# Designing a minibinder against FliS

The target is the flagellar secretion chaperone FliS from unclassified Acidobacteriota.

Target sequence: MVHASRAAQHYVQTQVRSSSPLELVVMLYDGAIRSVTTALDAMARGDIRTRRDAISKALAIVGELQGTLNMERGGEIAERLDALYTWMTDSIVEATVKQDPKPLEDVRRILDVLRDGWQQIAARPVPEPVA

Starting binder sequence: MKEELLEELFEGSDVDPIQFAIAKSAAKILLEYEDEINSEAFLYALEILVSYKKYLKKKGNYEGLYFFYKALKEFSKKVRKKIIEKIKEDE

This is the structural model for those sequences.
Amino acid sequence: MVHASRAAQHYVQTQVRSSSPLELVVMLYDGAIRSVTTALDAMARGDIRTRRDAISKALAIVGELQGTLNMERGGEIAERLDALYTWMTDSIVEATVKQDPKPLEDVRRILDVLRDGWQQIAARPVPEPVA
Amino acid sequence: MKEELLEELFEGSDVDPIQFAIAKSAAKILLEYEDEINSEAFLYALEILVSYKKYLKKKGNYEGLYFFYKALKEFSKKVRKKIIEKIKEDE
Repeated sequence: MVHASRAAQHYVQTQVRSSSPLELVVMLYDGAIRSVTTALDAMARGDIRTRRDAISKALAIVGELQGTLNMERGGEIAERLDALYTWMTDSIVEATVKQDPKPLEDVRRILDVLRDGWQQIAARPVPEPVA
Repeated sequence: MKEELLEELFEGSDVDPIQFAIAKSAAKILLEYEDEINSEAFLYALEILVSYKKYLKKKGNYEGLYFFYKALKEFSKKVRKKIIEKIKEDE
């Protein structure tokens, strides 16, 4: 049973014709990376309101990624990825509480690696027959 | 260059492409954090990579296991030792 959030529903609606679950995941990763980058930039210049809004959005998107993960199909690897998403949200909160950009920089690096992996699969033309 | 070799070495036949992509990403994270082998980022990626080895074994995918262990030789000695320790711990 798949339960999509409002943000995921907006992305799905824009991508209905060519979209796949993988394209939705990549779009969510892009949003999370943008939000974390905005938060890091705001932290560096002391813009507390922008940082708070960006952190809130980053938490929401990572929660959506975690919520769309299908544990019934993923097995043990999905369980470990679920634990990684939990660690990401904990790290985002830690960065805010300690006013330390390091945990947030780590989250961005890991999101970047994972996004690249998902994007490579989503970009492959083999699953969509042309003729 | 290391990334290209890891991609080639992890391309075993008859694997779920999603699980393969996640495992490959975990291997890349281990490489990026090779100087911080006790960091939480390293340890979470380590658990993902080892779970992929378990998946291969449960499927009886011995070609995939051959490539998995071959790919370990592309890691530094300290990272390889940590991976092997985790595999033995879970067995």

All structures and outcomes here are computed predictions, and none comes from a laboratory measurement.

## Binder helices 1 to 3 and the target surface

What happens on changing the binder's tyrosine 33 to leucine? Predicted affinity falls. Tyr33 hydrogen-bonds to the target's Asp106 and lies against Asp106 and Arg109, whereas the leucine design cannot be placed reliably. Losing the hydroxyl and broad ring may remove support at this polar edge.

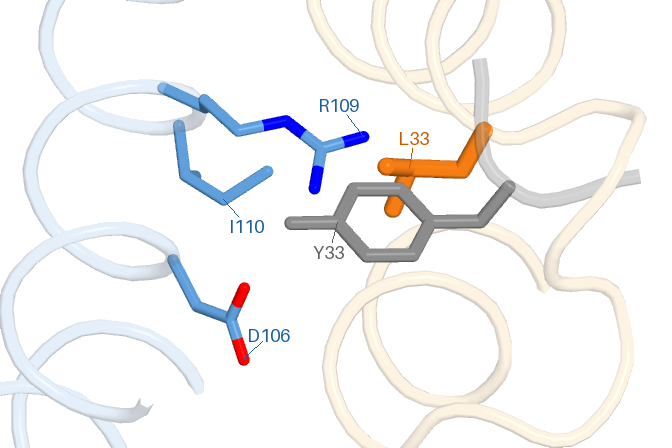
Tyrosine 33 to leucine near target Asp106, Arg109 and Ile110, with the old side chain gray, the new one orange and target residues blue. In every panel, a dashed line is a polar contact in that particular model; the discussion ignores those that don't recur across predictions.

What about isoleucine 29 to leucine, leucine 43 to asparagine, tyrosine 44 to leucine and valine 79 to threonine together? This design is expected to be a weaker binder. Leu29 still meets target Ile110 and Val113, while Leu44 keeps target Leu84 and Trp87 but loses Ala83. Positions 43 and 79 make no lasting target contact, though polar residues there might unsettle the binder's fold. No single change can be blamed.

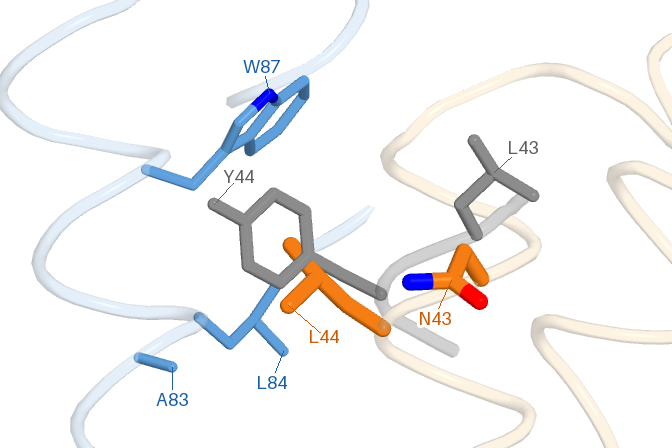
Tyrosine 44 to leucine and leucine 43 to asparagine, with target Ala83, Leu84 and Trp87.

Does glutamate 11 to glutamine matter? Predicted affinity holds steady. Glu11, in helix 1, only grazes target Arg124, and Gln11 has no persistent contact, so the charge seems to contribute little.

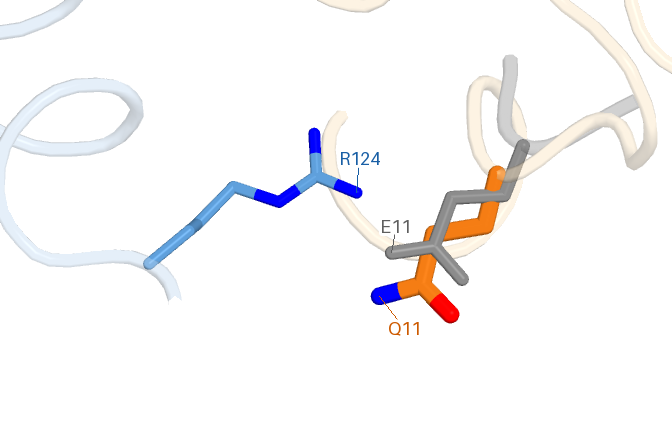
Glutamate 11 to glutamine near target Arg124.

How does serine 51 to proline fare? Predicted affinity falls sharply. Ser51 rests against target Glu76 and Ile77, but with proline no dependable binding arrangement emerges. Proline lacks the backbone hydrogen that helices use for hydrogen bonding, so it probably distorts helix 3.

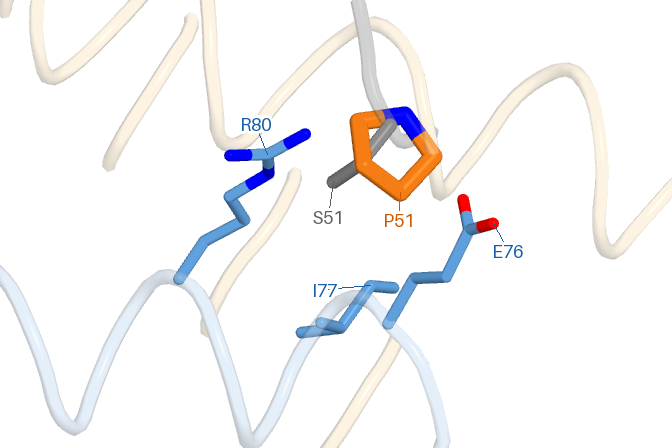
Serine 51 to proline beside target Glu76, Ile77 and Arg80.

What follows from glutamine 19 to asparagine? Predicted affinity rises, and this becomes the working design. Both amides touch target Ile77, and binder Ile48 now also reaches target Leu81. The shorter side chain may let the helices settle closer to the target.

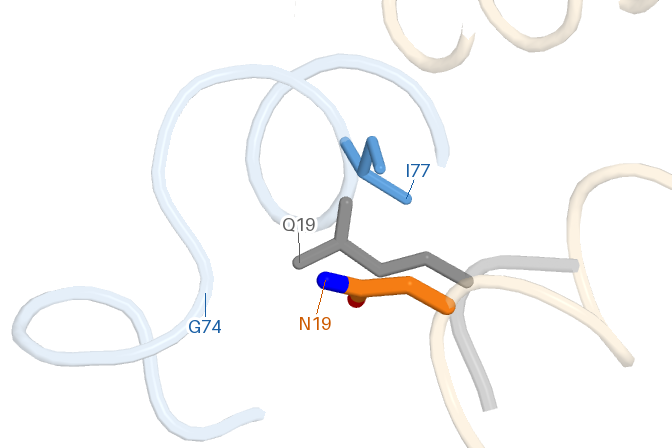
Glutamine 19 to asparagine near target Gly74 and Ile77.

## The surfaces around target Trp87 and Gln120

What if proline 17 to glutamate accompanies tyrosine 44 to leucine? Predicted affinity is about the same, so neither is kept. Glu17 brushes target Ile121, as proline does, and also Arg124. Leu44 preserves the contacts with target Ala83, Leu84 and Trp87, suggesting that another bulky hydrophobic residue can serve here. Elsewhere, binder Glu40 loses its hydrogen bond to Trp87, and binder Ile18 and Ile48 part from target Leu22 and Leu81, respectively.

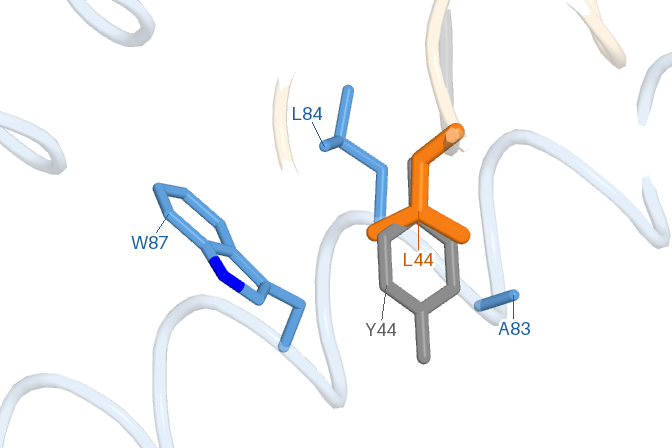
Tyrosine 44 to leucine against target Ala83, Leu84 and Trp87.

What comes of isoleucine 29 to lysine with glutamate 40 to phenylalanine? Predicted affinity decreases steeply, and the binder's position becomes uncertain. Ile29 sits against target Ile110, Val113 and Leu114, an oily patch poorly suited to a charge, while phenylalanine cannot reproduce Glu40's hydrogen bond to target Trp87. Either change could be responsible.

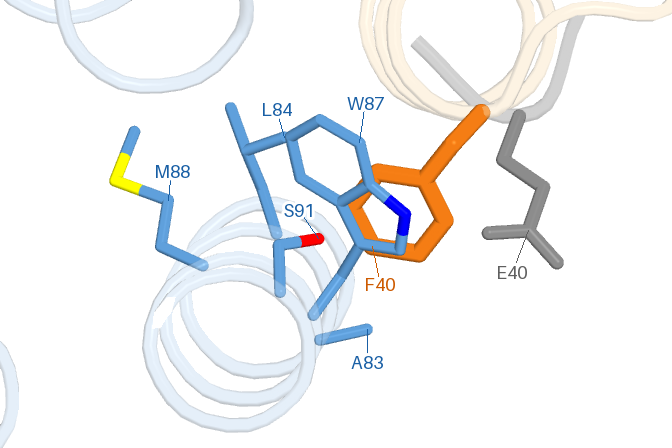
Glutamate 40 to phenylalanine, overlaid on the earlier design's pose, near target Ala83, Leu84 and Trp87.

What does lysine 24 to tyrosine do? The design is expected to be a weaker binder. Tyrosine retains the hydrogen bond to target Gln120 and adds close contact with Gly117 and Gln120. Binder Phe20 and Ala41 gain target Ile121 and Ile110, respectively, while binder Tyr33 no longer nestles against Asp106. These mostly added contacts do not explain the decline.

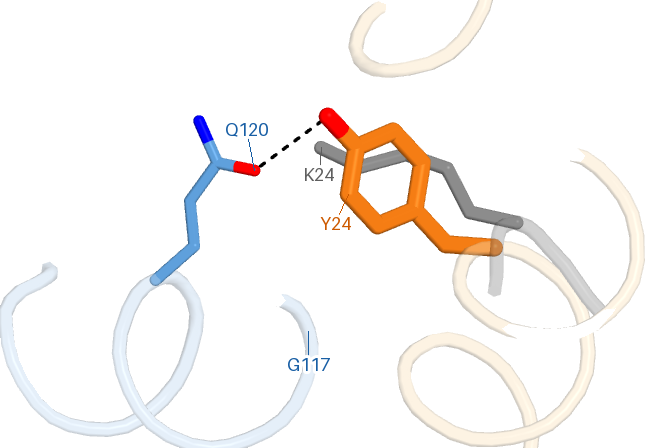
Lysine 24 to tyrosine beside target Gly117 and Gln120.

And tyrosine 44 to glutamate? Predicted affinity falls a long way, leaving no trustworthy model of the complex. Tyr44 covers target Ala83, Leu84 and Trp87, and burying a carboxylate on that nonpolar surface is probably costly, since it must shed water.

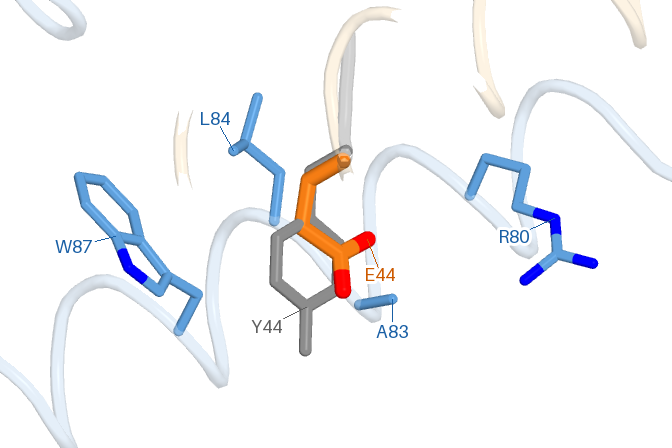
Tyrosine 44 to glutamate near target Arg80, Ala83, Leu84 and Trp87.

How do proline 17 to tyrosine, lysine 28 to histidine, tyrosine 33 to serine and serine 51 to valine work together? The result is expected to be a much weaker binder, and its placement is unresolved. Pro17 has little contact to lose, but the changes remove Lys28's salt bridge to target Asp116 and Tyr33's ring beside target Asp106 and Arg109. Branched valine may also crowd target Glu76 and Ile77. Their separate effects are unknown.

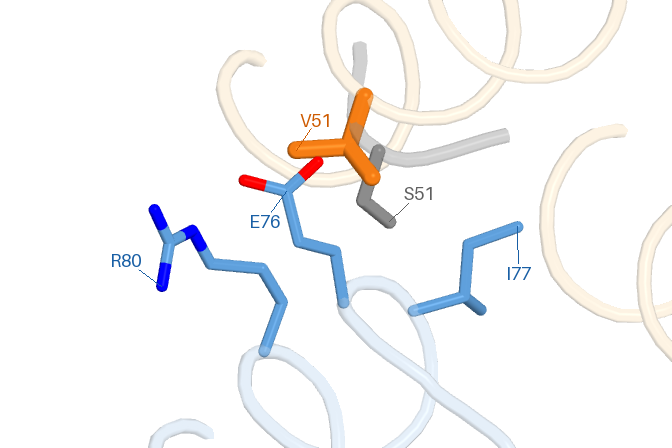
Serine 51 to valine beside target Glu76, Ile77 and Arg80.

What about lysine 24 to tyrosine with isoleucine 29 to leucine? Predicted affinity increases greatly, and both changes enter the working design. Tyr24 lies along target Gly117, Gln120 and Ile121, keeping the Gln120 hydrogen bond. Leu29 holds target Ile110 and Val113 but releases Leu114, whose backbone now hydrogen-bonds to binder Ser25. Binder Phe20 and Ala21 gain target Ile121 and Trp118, respectively, while binder Lys28 leaves Val113 and Tyr33 loses Asp106 entirely.

Because Tyr24 alone lowers predicted affinity in the same background, Leu29 makes the difference, perhaps by letting helix 2 reseat to suit the ring. Leu29 is never tried alone.

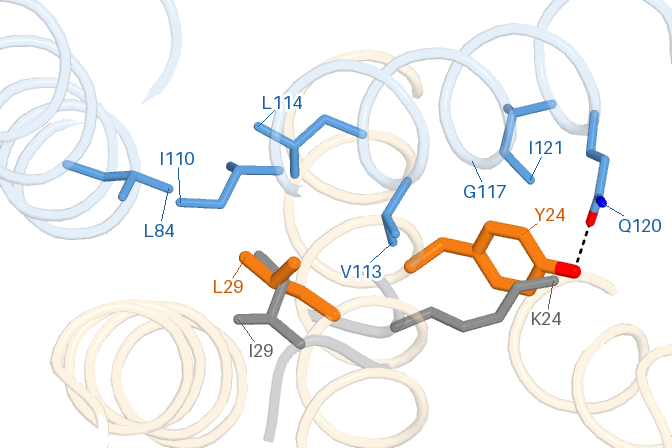
Isoleucine 29 to leucine and lysine 24 to tyrosine, with target Ile110, Val113, Leu114, Gly117, Gln120 and Ile121.

## The regions around target Leu22 and Arg80

What results from isoleucine 18 to phenylalanine, tyrosine 33 to aspartate, tyrosine 44 to isoleucine and glutamate 47 to aspartate? Predicted affinity falls heavily, with no credible docked structure. Phenylalanine may crowd Ile18's niche among target Pro21, Leu22, Arg73 and Trp118. Both tyrosine rings leave the interface, and aspartate shortens the side chain that forms a salt bridge with target Arg80. The cause cannot be singled out.

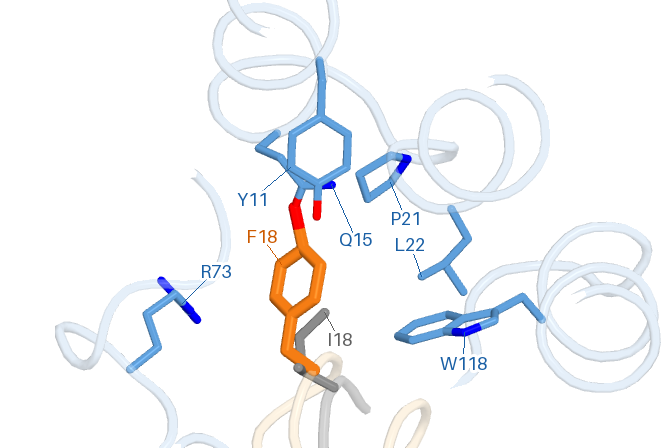
Isoleucine 18 to phenylalanine among target Pro21, Leu22, Arg73 and Trp118.

How does isoleucine 18 to methionine compare? Predicted affinity hardly moves, and Ile18 stays. Methionine gives up target Pro21 and Arg73 but keeps Leu22 and Trp118, so a flexible hydrophobic chain appears adequate.

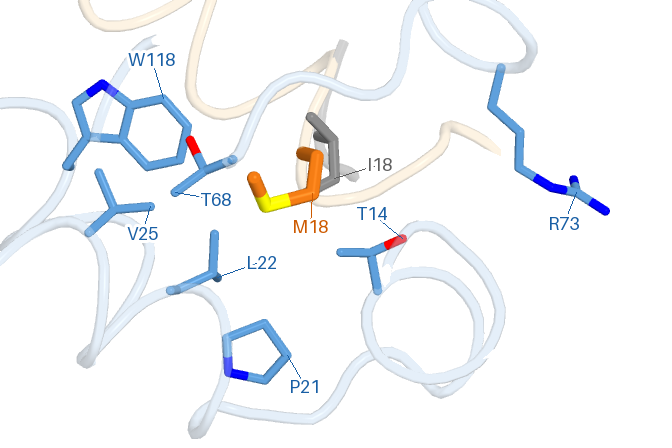
Isoleucine 18 to methionine near target Pro21, Leu22, Arg73 and Trp118.

Does valine 15 to glutamine make a difference? Predicted affinity is essentially unchanged, and valine remains. Neither residue consistently reaches the target, which probably explains the tolerance.

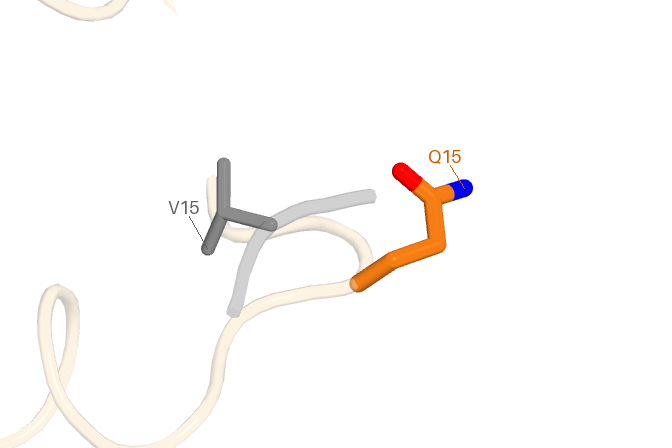
Valine 15 to glutamine, with no target residue close enough to draw.

What about proline 17 to leucine? This is expected to be a stronger binder and becomes the working design. Proline only skims target Leu22, whereas leucine settles against it, plausibly shielding more nonpolar surface from water.

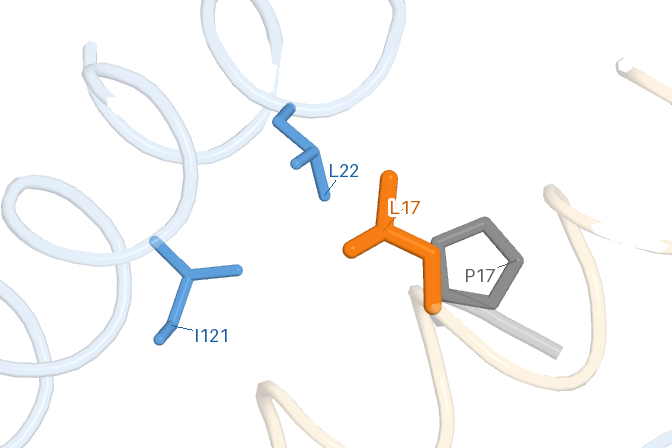
Proline 17 to leucine near target Leu22 and Ile121.

What happens with leucine 9 to phenylalanine, phenylalanine 20 to tyrosine, lysine 28 to asparagine and tyrosine 44 to asparagine? Predicted affinity decreases sharply. Position 9 stays off the interface, and Tyr20 still meets target Ile121. Asn28, however, loses the salt bridge to target Asp116, and Asn44 keeps only target Leu84, losing Ala83 and Trp87. These losses are likely causes, though neither is isolated.

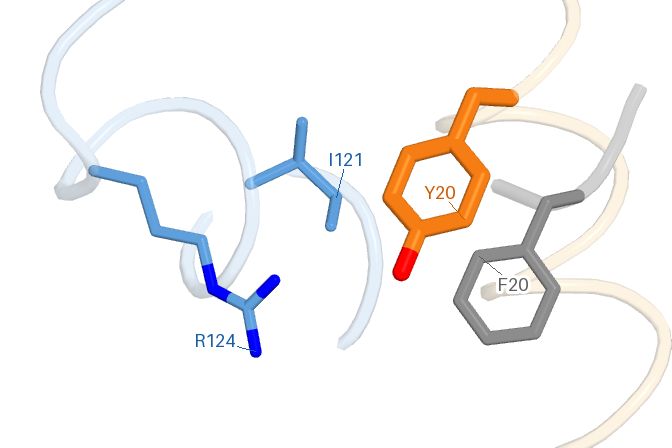
Phenylalanine 20 to tyrosine near target Ile121 and Arg124.

And valine 15 to glutamine, glutamate 47 to serine, serine 51 to alanine and aspartate 90 to glutamate? Predicted affinity rises, and the working design takes all four. Gln15 touches target Arg73, as Val15 does by this stage. Ser47 trades a salt bridge with target Arg80 for hydrogen bonds, and helix-friendly Ala51 adds Arg80 to its contacts with target Glu76 and Ile77. Unlike aspartate, the longer Glu90 reaches Arg80 from helix 5 to form a salt bridge, despite nearby negative Glu76. Binder Ile18 loses target Trp118. The rearrangement around Arg80 may explain the gain, but no change earns individual credit.

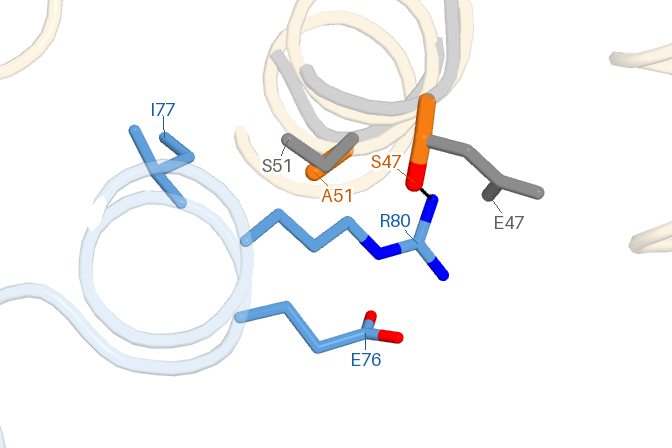
Serine 51 to alanine and glutamate 47 to serine, with target Glu76, Ile77 and Arg80.

## The edges of binder helix 2

What does aspartate 14 to glutamate do alongside tyrosine 33 to leucine? Predicted affinity stays level, so neither is adopted. Glu14 newly reaches target Pro21, while Leu33 loses target Ile110 and scarcely meets Arg109. The binder shifts, bringing its Leu29 to target Leu114 and its Glu40 and Ala41 into new interactions with Trp87. Leu33 may be tolerated now because these contacts compensate, or because the Asp106 hydrogen bond is already gone.

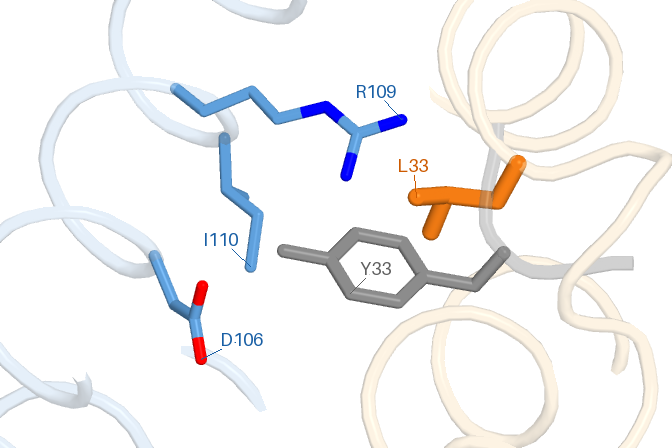
Tyrosine 33 to leucine near target Asp106, Arg109 and Ile110.

How does leucine 17 to isoleucine fare? Predicted affinity remains similar, and Leu17 stays. Both isomers contact target Leu22, suggesting that hydrophobic bulk matters more here than branching.

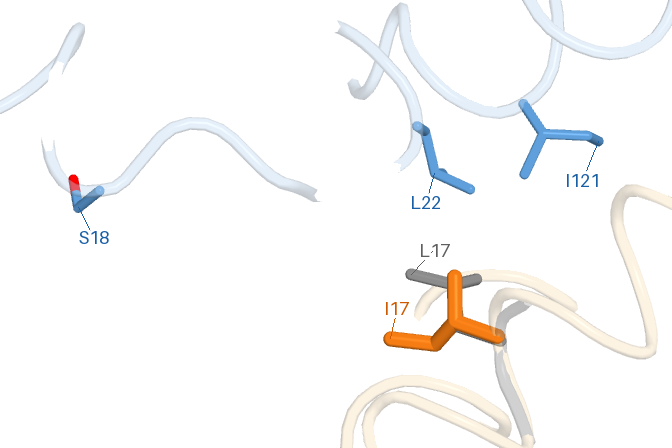
Leucine 17 to isoleucine near target Ser18, Leu22 and Ile121.

## What FliS wants from a binder

The best design overall carries Gln15, Leu17, Asn19, Tyr24, Leu29, Ser47, Ala51 and Glu90. It is expected to be a much stronger binder than the start, and its interface is modelled with confidence.

Final binder sequence: MKEELLEELFEGSDQDLINFAIAYSAAKLLLEYEDEINSEAFLYALSILVAYKKYLKKKGNYEGLYFFYKALKEFSKKVRKKIIEKIKEEE

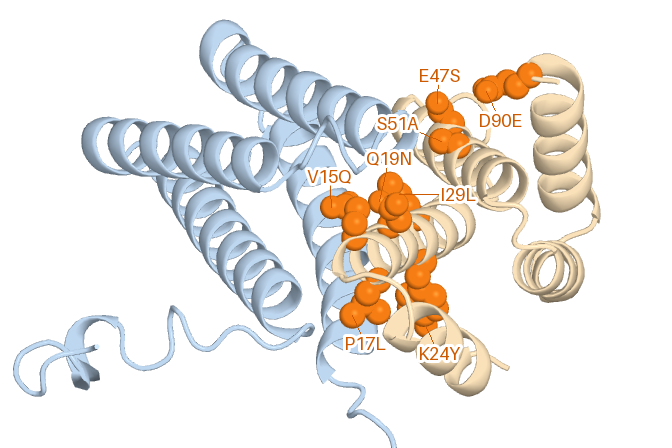
The final complex, with the target pale blue, the binder pale orange and side chains that differ from the start as orange spheres.

The predictions favor hydrophobic coverage from binder helices 2 and 3: leucine or isoleucine at 17 against target Leu22, Leu29 on target Ile110 and Val113, and tyrosine, or possibly leucine, at 44 over target Leu84 and Trp87. Tyr24 suits target Gly117, Gln120 and Ile121 when paired with Leu29. Unchanged binder Ala21, Ile22 and Ile48 complete this core, while compact Asn19 and Ala51 fit against target Ile77.

Around the core, the favored design pairs binder Lys28 with target Asp116, Glu32 and Glu36 with target Arg109, Lys54 with target Glu76, and Ser47 and Glu90 with target Arg80. Tyrosine is the safer choice at 33.

The predictions argue against proline at 51 and glutamate at 44. Less certainly, because they appear only in combinations, they also disfavor lysine at 29, asparagine at 44 and giving up Lys28's salt bridge.